Mutations in a minibinder against an alphaproteobacterial DUF306 protein

The surface covered by the starting binder took in strands and loops of the target, a DUF306 domain-containing protein from Alphaproteobacteria, along with part of its helical N-terminal region. It offered tryptophan, proline, leucine and valine side chains for packing, interspersed with hydrogen-bonding groups. The binder was a three-helix protein of 63 residues.

Target sequence: MNKKWKRLVLQCLGMGIGLGLLPNHAAAQRAVPLEPSLLEWTWWVTDFNGKTAGSEAPTFLLGDDNKIVTGKTACGTDWWATVTLDFPKIAITDVQATAYDCPHAKDVTKFLTVLESANRFKTSPEGLEILGSNGRRVLLMVSGG

Starting binder: SERAVRHLALFALSLYVEGYDEPDFERGVRRMAPAIIERAGAPPEEMDRAADGLVRLYRELTA

Structure prediction before any mutation:
């Protein structure tokens, strides 16, 4: 195991355990706000609204100021929106997109509509999940870096 | 790639904070590493070593 990467891993894990020497998931969760750092990478939407995205996965990226999210649609066109983050809460509003006219256009419309139902996010073994207000998963994403 | 390893570690830390058990933690880390390799172009050997290290560290912390 490379010493440089081991040091990085321990530093990241120490961020979550830093309030105590004991593994206390609830206390660690309160001590370190991890969600903005995770969102500062491009995420690829693999599922939305119960549907598996095809080879043309939309993308999702939090902007540097934590006020805007941007991405590509399944048509390869741009979308963007206003975001408000208050871990674990996320609100996405004012969704905008450039014109899209490709075979996937109906799926693009559904994807853009689903974004405004976002209520909170969490991580799971499947990836990064966005949940609606009823607790149902509306987006599943994998990291692209 | 230091950035790619850091991102995998942040994802793993989030799984740990959420309280997933060892099989679920390992599954998540080992599923995310290939995604980062493919989409970020991270060196596969480096990412595989990082995933192995994260799972081992989880076992040490939860033993």
């Amino acid at each position: 195991m490379n010493k440089k990467w081991k040091r990085l891993v321990l530093q990241c894990l120490g961020m979550g355990i830093g309030l105590g020497l004991l593994p206390n998931h609830a206390a660690a969760q309160r001590a370190v706000p991890l969600e903005p750092s995770l969102l500062e990478w491009t995420w690829w939407v693999t599922d939305f609204n119960g549907k598996t995205a095809g080879s043309e996965a939309p993308t999702f990226l939090l902007g540097d100021d934590n006020k805007i999210v941007t991405g590509k649609t399944a048509c390869g066109t741009d979308w963007w929106a206003t975001v408000t983050l208050d871990f674990p809460k996320i609100a996405i509003t004012d969704v905008q997109a450039t014109a899209y006219d490709c075979p996937h256009a109906k799926d693009v419309t559904k994807f853009l509509t689903v974004l405004e139902s976002a209520n909170r996010f969490k991580t799971s073994p499947e990836g990064l999940e966005i949940l609606g207000s009823n607790g149902r998963r509306v987006l599943l994403m994998v990291s692209g870096g | 790639s230091e950035r790619a390893v850091r991102h995998l570690a942040l994802f793993a830390l989030s799984l740990y904070v959420e309280g997933y058990d060892e099989p679920d933690f390992e599954r998540g880390v080992r599923r995310m590493a290939p995604a980062i390799i493919e989409r970020a172009g991270a060196p596969p050997e480096e990412m595989d070593r990082a995933a192995d290290g994260l799972v081992r560290l989880y076992r040490e912390l939860t033993a």

Binder helix 1 reached target W41 and the stretch from T123 to G127, helix 2 lay against target P125, W43, W44 and V142 to G144, and helix 3 met the N-terminal region. All structures and effects on binding were computed rather than measured.

1. L15F, in helix 1, was predicted to destabilize the complex severely. The leucine had rested against target T123, S124 and P125, whereas the mutant could not be placed reliably. A rigid aromatic ring may have been too bulky for this spot, and L15 stayed.

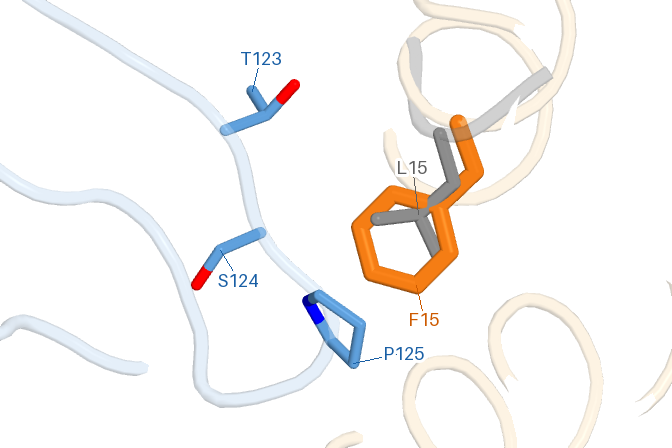
L15F beside target T123, S124 and P125, with the old side chain gray, the new one orange and target residues blue. Only one of the repeated predictions is pictured each time, with dashes for its possible hydrogen bonds; a bond that most other predictions lack is treated as absent in the text.

2. With G28V and A40L, both in helix 2, the modelled interaction became much weaker. Binder G28 had grazed target P125, and the backbone of A40 had hydrogen-bonded to that of target G144. No dependable binding geometry emerged. Either larger side chain could have crowded the interface, and neither was kept.

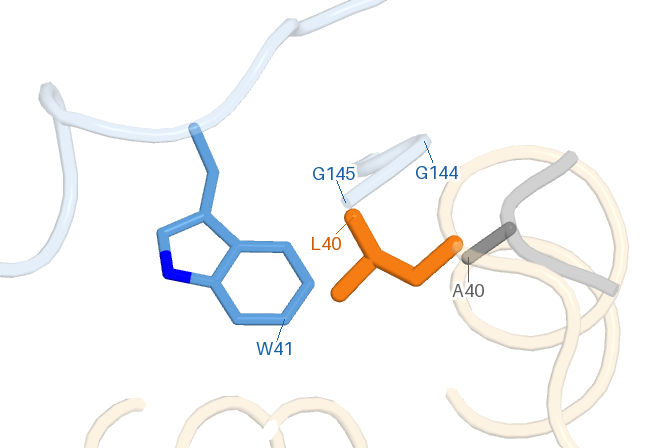
A40L near target W41, G144 and G145, with the mutant laid onto the earlier design's pose.

3. Y20W, in the loop after helix 1, and A50F, in helix 3, left predicted binding about the same. Tryptophan preserved the tyrosine's hydrogen bond to the target T123 backbone and its packing on S124 and P125, and also reached K122. F50 extended the alanine's contact with target W5 to M1 and V9. Elsewhere, binder L57 gained target V9, while binder H7 lost target L38 and W43. Gains and losses may have cancelled, and the starting design remained the best so far.

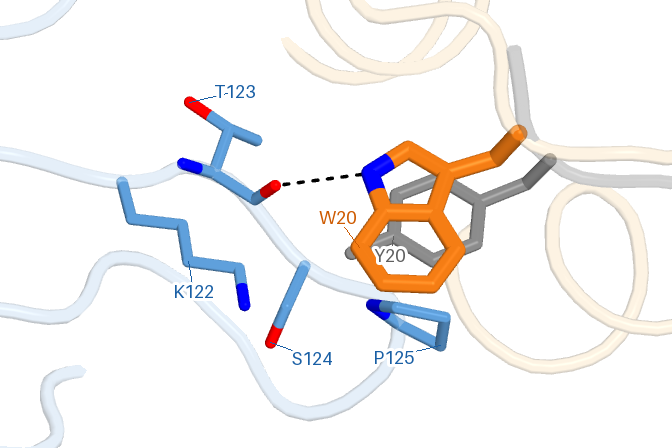
Y20W with target K122, T123, S124 and P125.

4. The mutant combining E18K in helix 1 with M32K in helix 2 was expected to be a far weaker binder. E18 had only skimmed target K122 and T123, but M32 had nestled against target W43, V142 and S143. The mutant had no trustworthy pose and was dropped. A charge in the methionine's largely nonpolar site seemed the likelier cause, though this pair could not establish that.

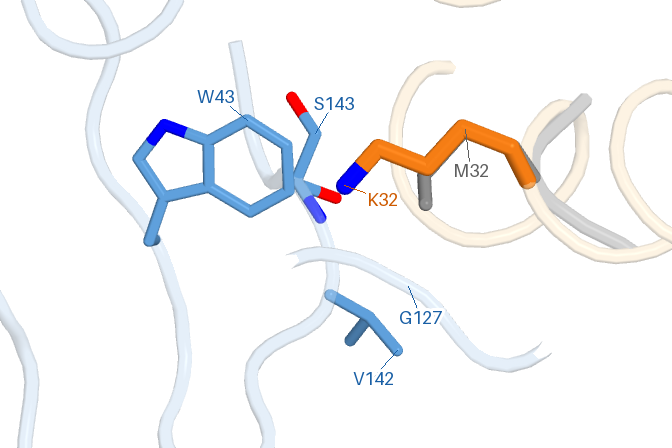
M32K superimposed on the earlier design's pose, among target W43, G127, V142 and S143.

5. With L13R and V17R, both in helix 1, the modelled interaction became stronger. L13 had touched target L34, and V17 target A28. The arginines instead formed salt bridges with target E35, and R17 also lay against target V32, although binder A40 lost its backbone hydrogen bond to target G144. Charge pairing plausibly accounted for the gain, with each arginine's share unresolved. This mutant became the best design so far.

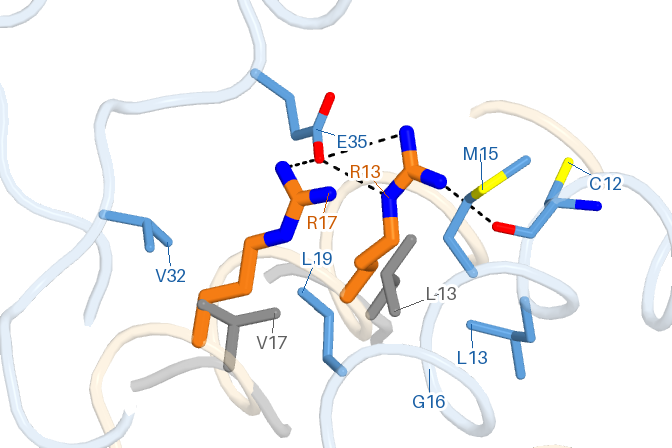
L13R and V17R with nearby target residues, including C12, L13, V32 and E35.

6. The predicted effect of S14N and E18D, in helix 1, was strongly negative. S14 had hydrogen-bonded to target T123, and asparagine stayed in contact but lost that bond. D18 formed its own hydrogen bond to T123, which the glutamate had scarcely reached. The new bond apparently could not substitute for the compact serine's, although the aspartate may have carried a cost of its own. Both mutations were discarded.

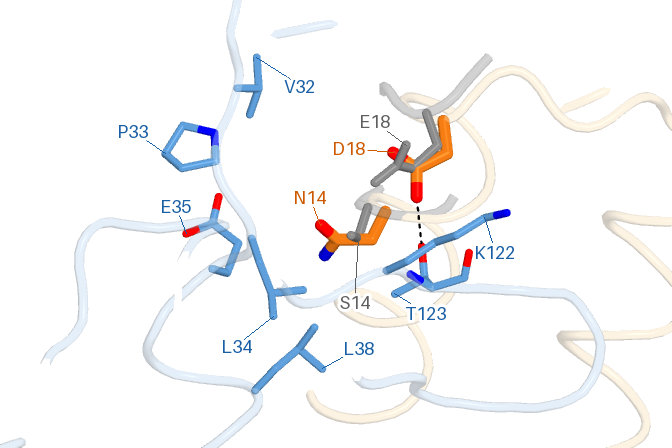
S14N and E18D with target V32 to E35, L38, K122 and T123.

7. Y16N, in helix 1, greatly weakened the modelled interaction. The tyrosine had made only glancing contact with target G20, yet the mutant could not be positioned with confidence, so the contacts did not explain the result. Asparagine's poor helix propensity may have unsettled the binder itself. Y16 was retained.

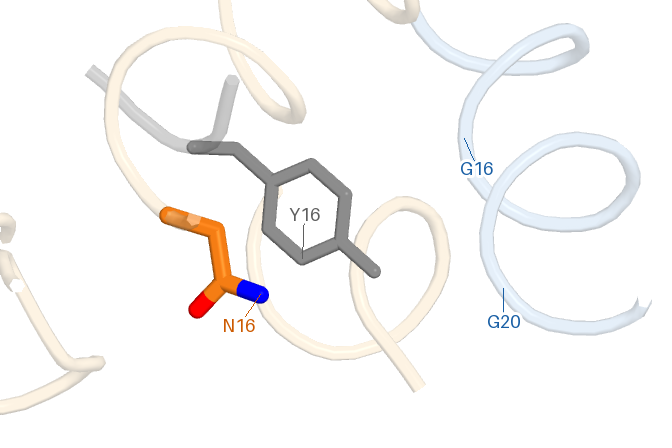
Y16N near target G16 and G20, overlaid on the earlier design's pose.

8. D24N and A40L, in helix 2, were predicted to destabilize the complex. N24 met target P125 as the aspartate had, and L40 packed against target G145, which the alanine had only brushed. Binder E18 gained packing and a hydrogen bond at target T123, but binder R3 and M32 lost target W41 and W43, respectively. Those tryptophan contacts may have been worth more, and the pair was not adopted.

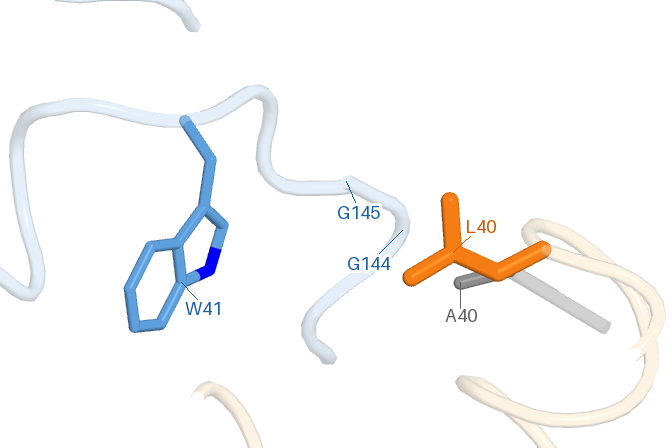
A40L alongside target W41, G144 and G145.

9. A4F and R17L, in helix 1, gave what was expected to be a stronger binder. F4 packed against target W41, which alanine had hardly reached. L17 exchanged the arginine's contact with target V32 and salt bridge to E35 for packing on P33. Binder V5 and L10 also gained target W5 and E35, respectively, and binder S14 hydrogen-bonded to the target P33 backbone. Aromatic packing was a plausible contributor, though neither mutation was isolated. Both were carried forward.

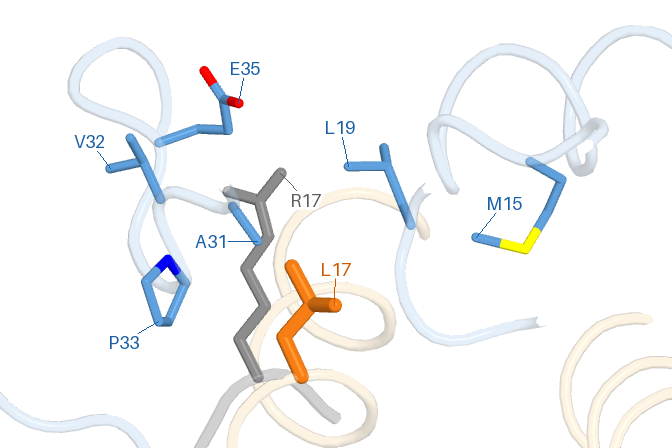
R17L amid target residues including A31, V32, P33 and E35.

10. F4I in helix 1 and R27Y in helix 2 had a large negative predicted effect. Isoleucine fell almost out of contact with target W41, while tyrosine rested on target P125 as arginine had. Binder L10 lost target E35 and L38, and binder S14 its bond to target P33, though binder L17 gained target V32. The result fitted a preference for a ring at position 4, without clearing R27Y. The best design so far was unchanged.

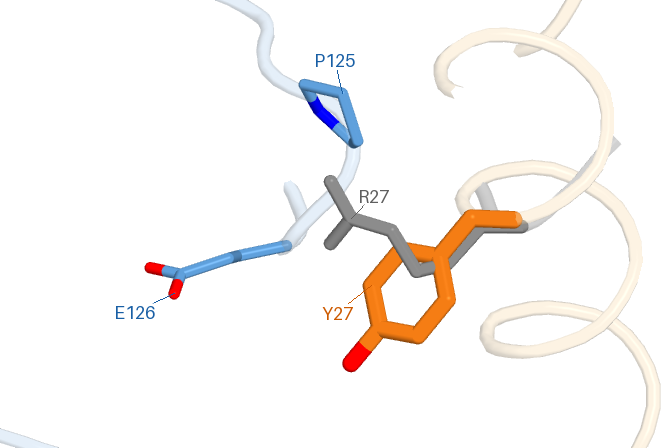
R27Y next to target P125 and E126.

11. M32K alone was predicted to be highly destabilizing. With the helix 2 methionine gone from its site on target W43, V142 and S143, no reliable complex was obtained. This mutation was therefore sufficient for a large loss without E18K, probably because lysine's charge is costly to bury against nonpolar side chains. M32 stayed.

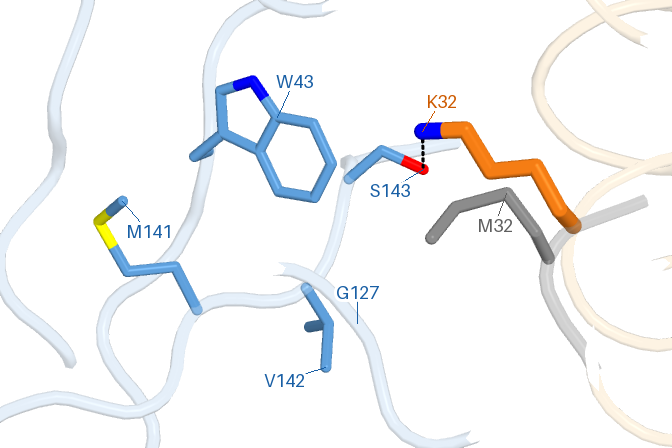
M32K with target W43, G127, M141, V142 and S143.

12. The modelled interaction got far weaker with R39M in helix 2 and A50F in helix 3. R39 had lain against target W44 and G144, and A50 against target W5, but the mutant's placement was uncertain. Because A50F had been tolerated in mutant 3, suspicion fell on losing the arginine, albeit in a different background. Neither mutation was kept.

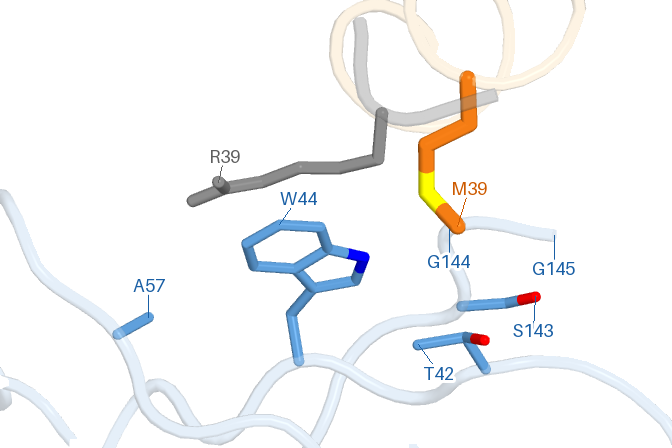
R39M laid onto the earlier design's pose, near target residues including W44, S143 and G144.

13. Y16F in helix 1 and L61F in helix 3 were roughly neutral for predicted binding. Y16 had been at the edge of contact with target L21, and F16 had no consistent partner. Position 61 switched from target M15 to L10, and binder V5 lost target L8. Set beside Y16N, this suggested that the ring at position 16 mattered more than its hydroxyl. The mutant was not carried forward.

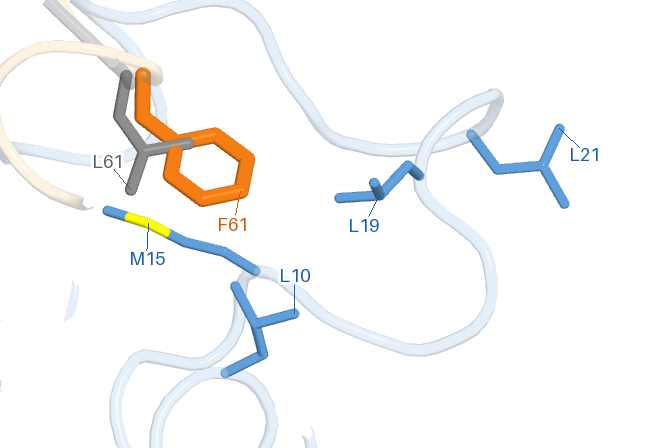
L61F with target L10, M15, L19 and L21.

14. A35S, in helix 2, was predicted to stabilize the complex. Serine maintained the alanine's packing on target V142 and added a hydrogen bond to the target S143 backbone. Its hydroxyl presumably satisfied an available backbone group while adding little bulk. This became the best design so far.

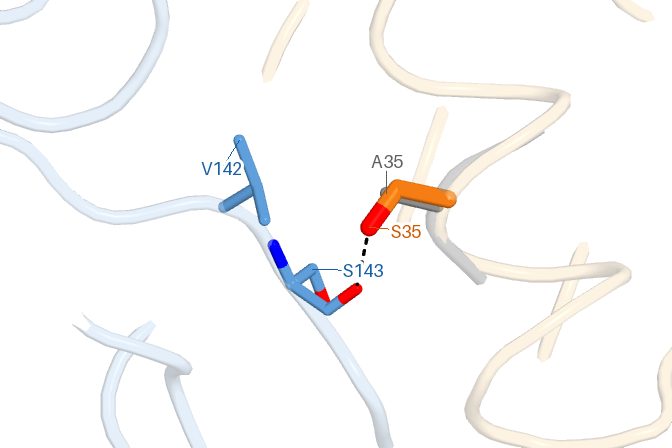
A35S beside target V142 and S143.

15. G28W, in helix 2, was expected to make a much weaker binder. Glycine had sat just within reach of target P125, and the tryptophan mutant found no convincing pose. As with the valine in mutant 2, lack of room was a reasonable explanation, so sparse contact need not have meant a cavity to fill. G28 was retained.

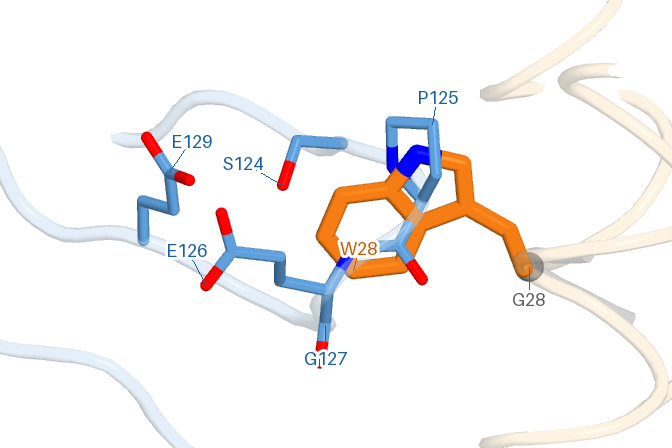
G28W overlaid on the earlier design's pose, with target S124 to G127 and E129.

16. The predicted effect of R13L, restoring the original helix 1 residue, was negative. By this stage the arginine no longer paired with target E35, but lay against target C12 and L13 and hydrogen-bonded to the C12 backbone. Leucine kept that packing and added target L34, but lost the bond. Binder H7 and L10 lost target L38 and E35, respectively, despite new contacts elsewhere from binder H7, I36 and R39. Arginine stayed, its advantage probably lying in a polar tip able to engage either partner.

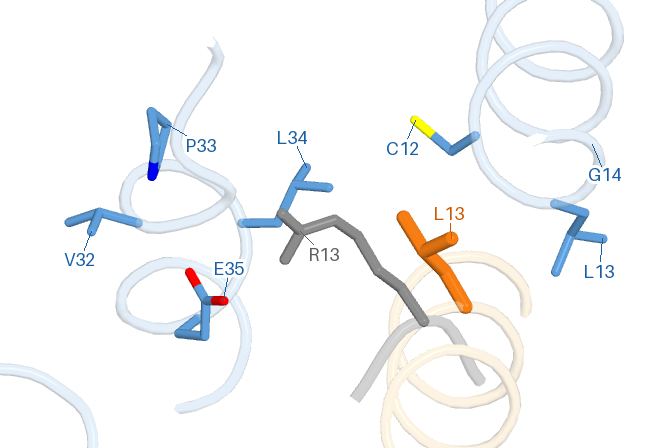
R13L with target C12 to G14 and V32 to E35.

17. R3F in helix 1 and L54Y in helix 3 sharply weakened the modelled interaction. F3 retained little of the arginine's contact with target W41, and Y54 lost the leucine's contact with target V9 without finding a steady replacement. Binder E2, F4 and R6 also came away from target L8, W41 and C12, respectively, although binder L10 and E18 gained contacts. Either ring may have displaced the start of helix 1, and both were rejected.

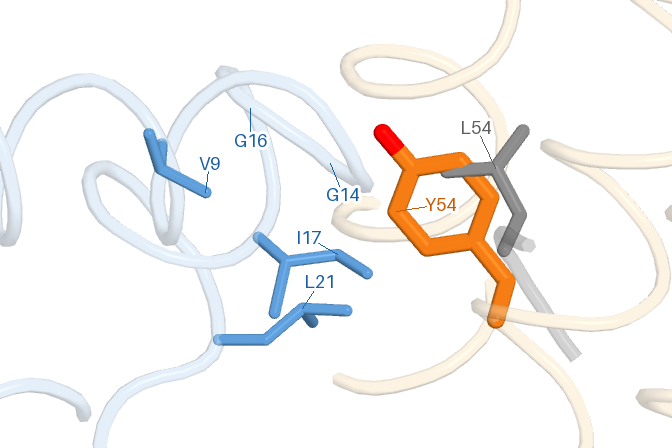
L54Y with target V9, G14, G16, I17 and L21.

18. F11E in helix 1 and Y20Q in the following loop were predicted to destabilize the complex greatly. F11 had covered target T123 and G127, while Y20 had hydrogen-bonded to target K122 and the T123 backbone and rested on S124 and P125. The mutant lacked a credible pose and was set aside. Stripping aromatic packing from this stretch was the likely cause, though the mutations' separate effects were unknown.

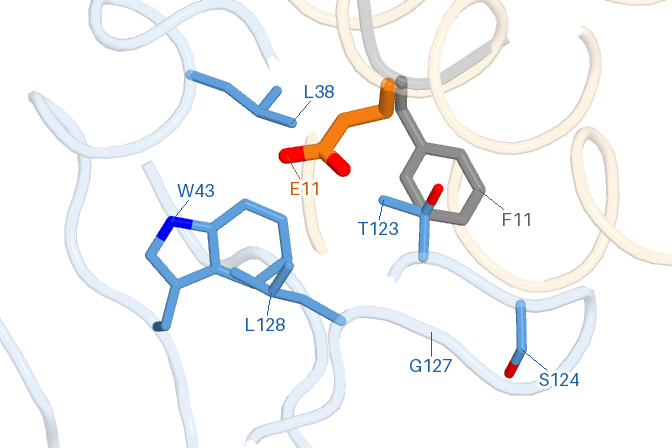
F11E superimposed on the earlier design's pose, near target residues including W43, T123 and G127.

The best design overall was mutant 14, which carried A4F, L13R, V17L and A35S and was expected to be a far stronger binder than the starting design.

Final binder: SERFVRHLALFARSLYLEGYDEPDFERGVRRMAPSIIERAGAPPEEMDRAADGLVRLYRELTA

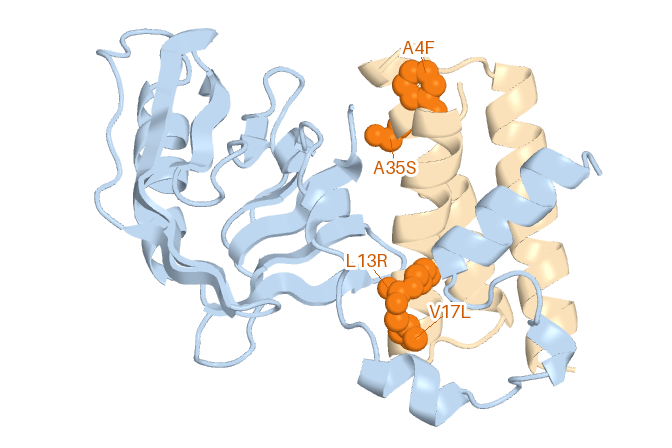
The final complex, with the target pale blue, the binder pale orange and side chains that differ from the start as orange spheres.

The predictions favored a binder that covered target T123 to G127 with aromatic residues at positions 11 and 20, leucine at 15 and a small hydrogen-bonding serine at 14. Along target W43, W44 and V142 to G144, they favored nonpolar methionine at binder position 32, serine at 35 to bond to the backbone, and probably arginine at 39. Binder R3 and F4 suited target W41, arginine outperformed leucine at binder position 13, and position 16 appeared to need a ring. The evidence was most direct at binder positions 13, 15, 16, 28, 32 and 35, which were mutated singly, while the other preferences rested on paired mutations. The predictions argued against extra bulk at 15 or 28, a positive charge at 32, and polar replacements for the aromatic residues at 11, 16 and 20.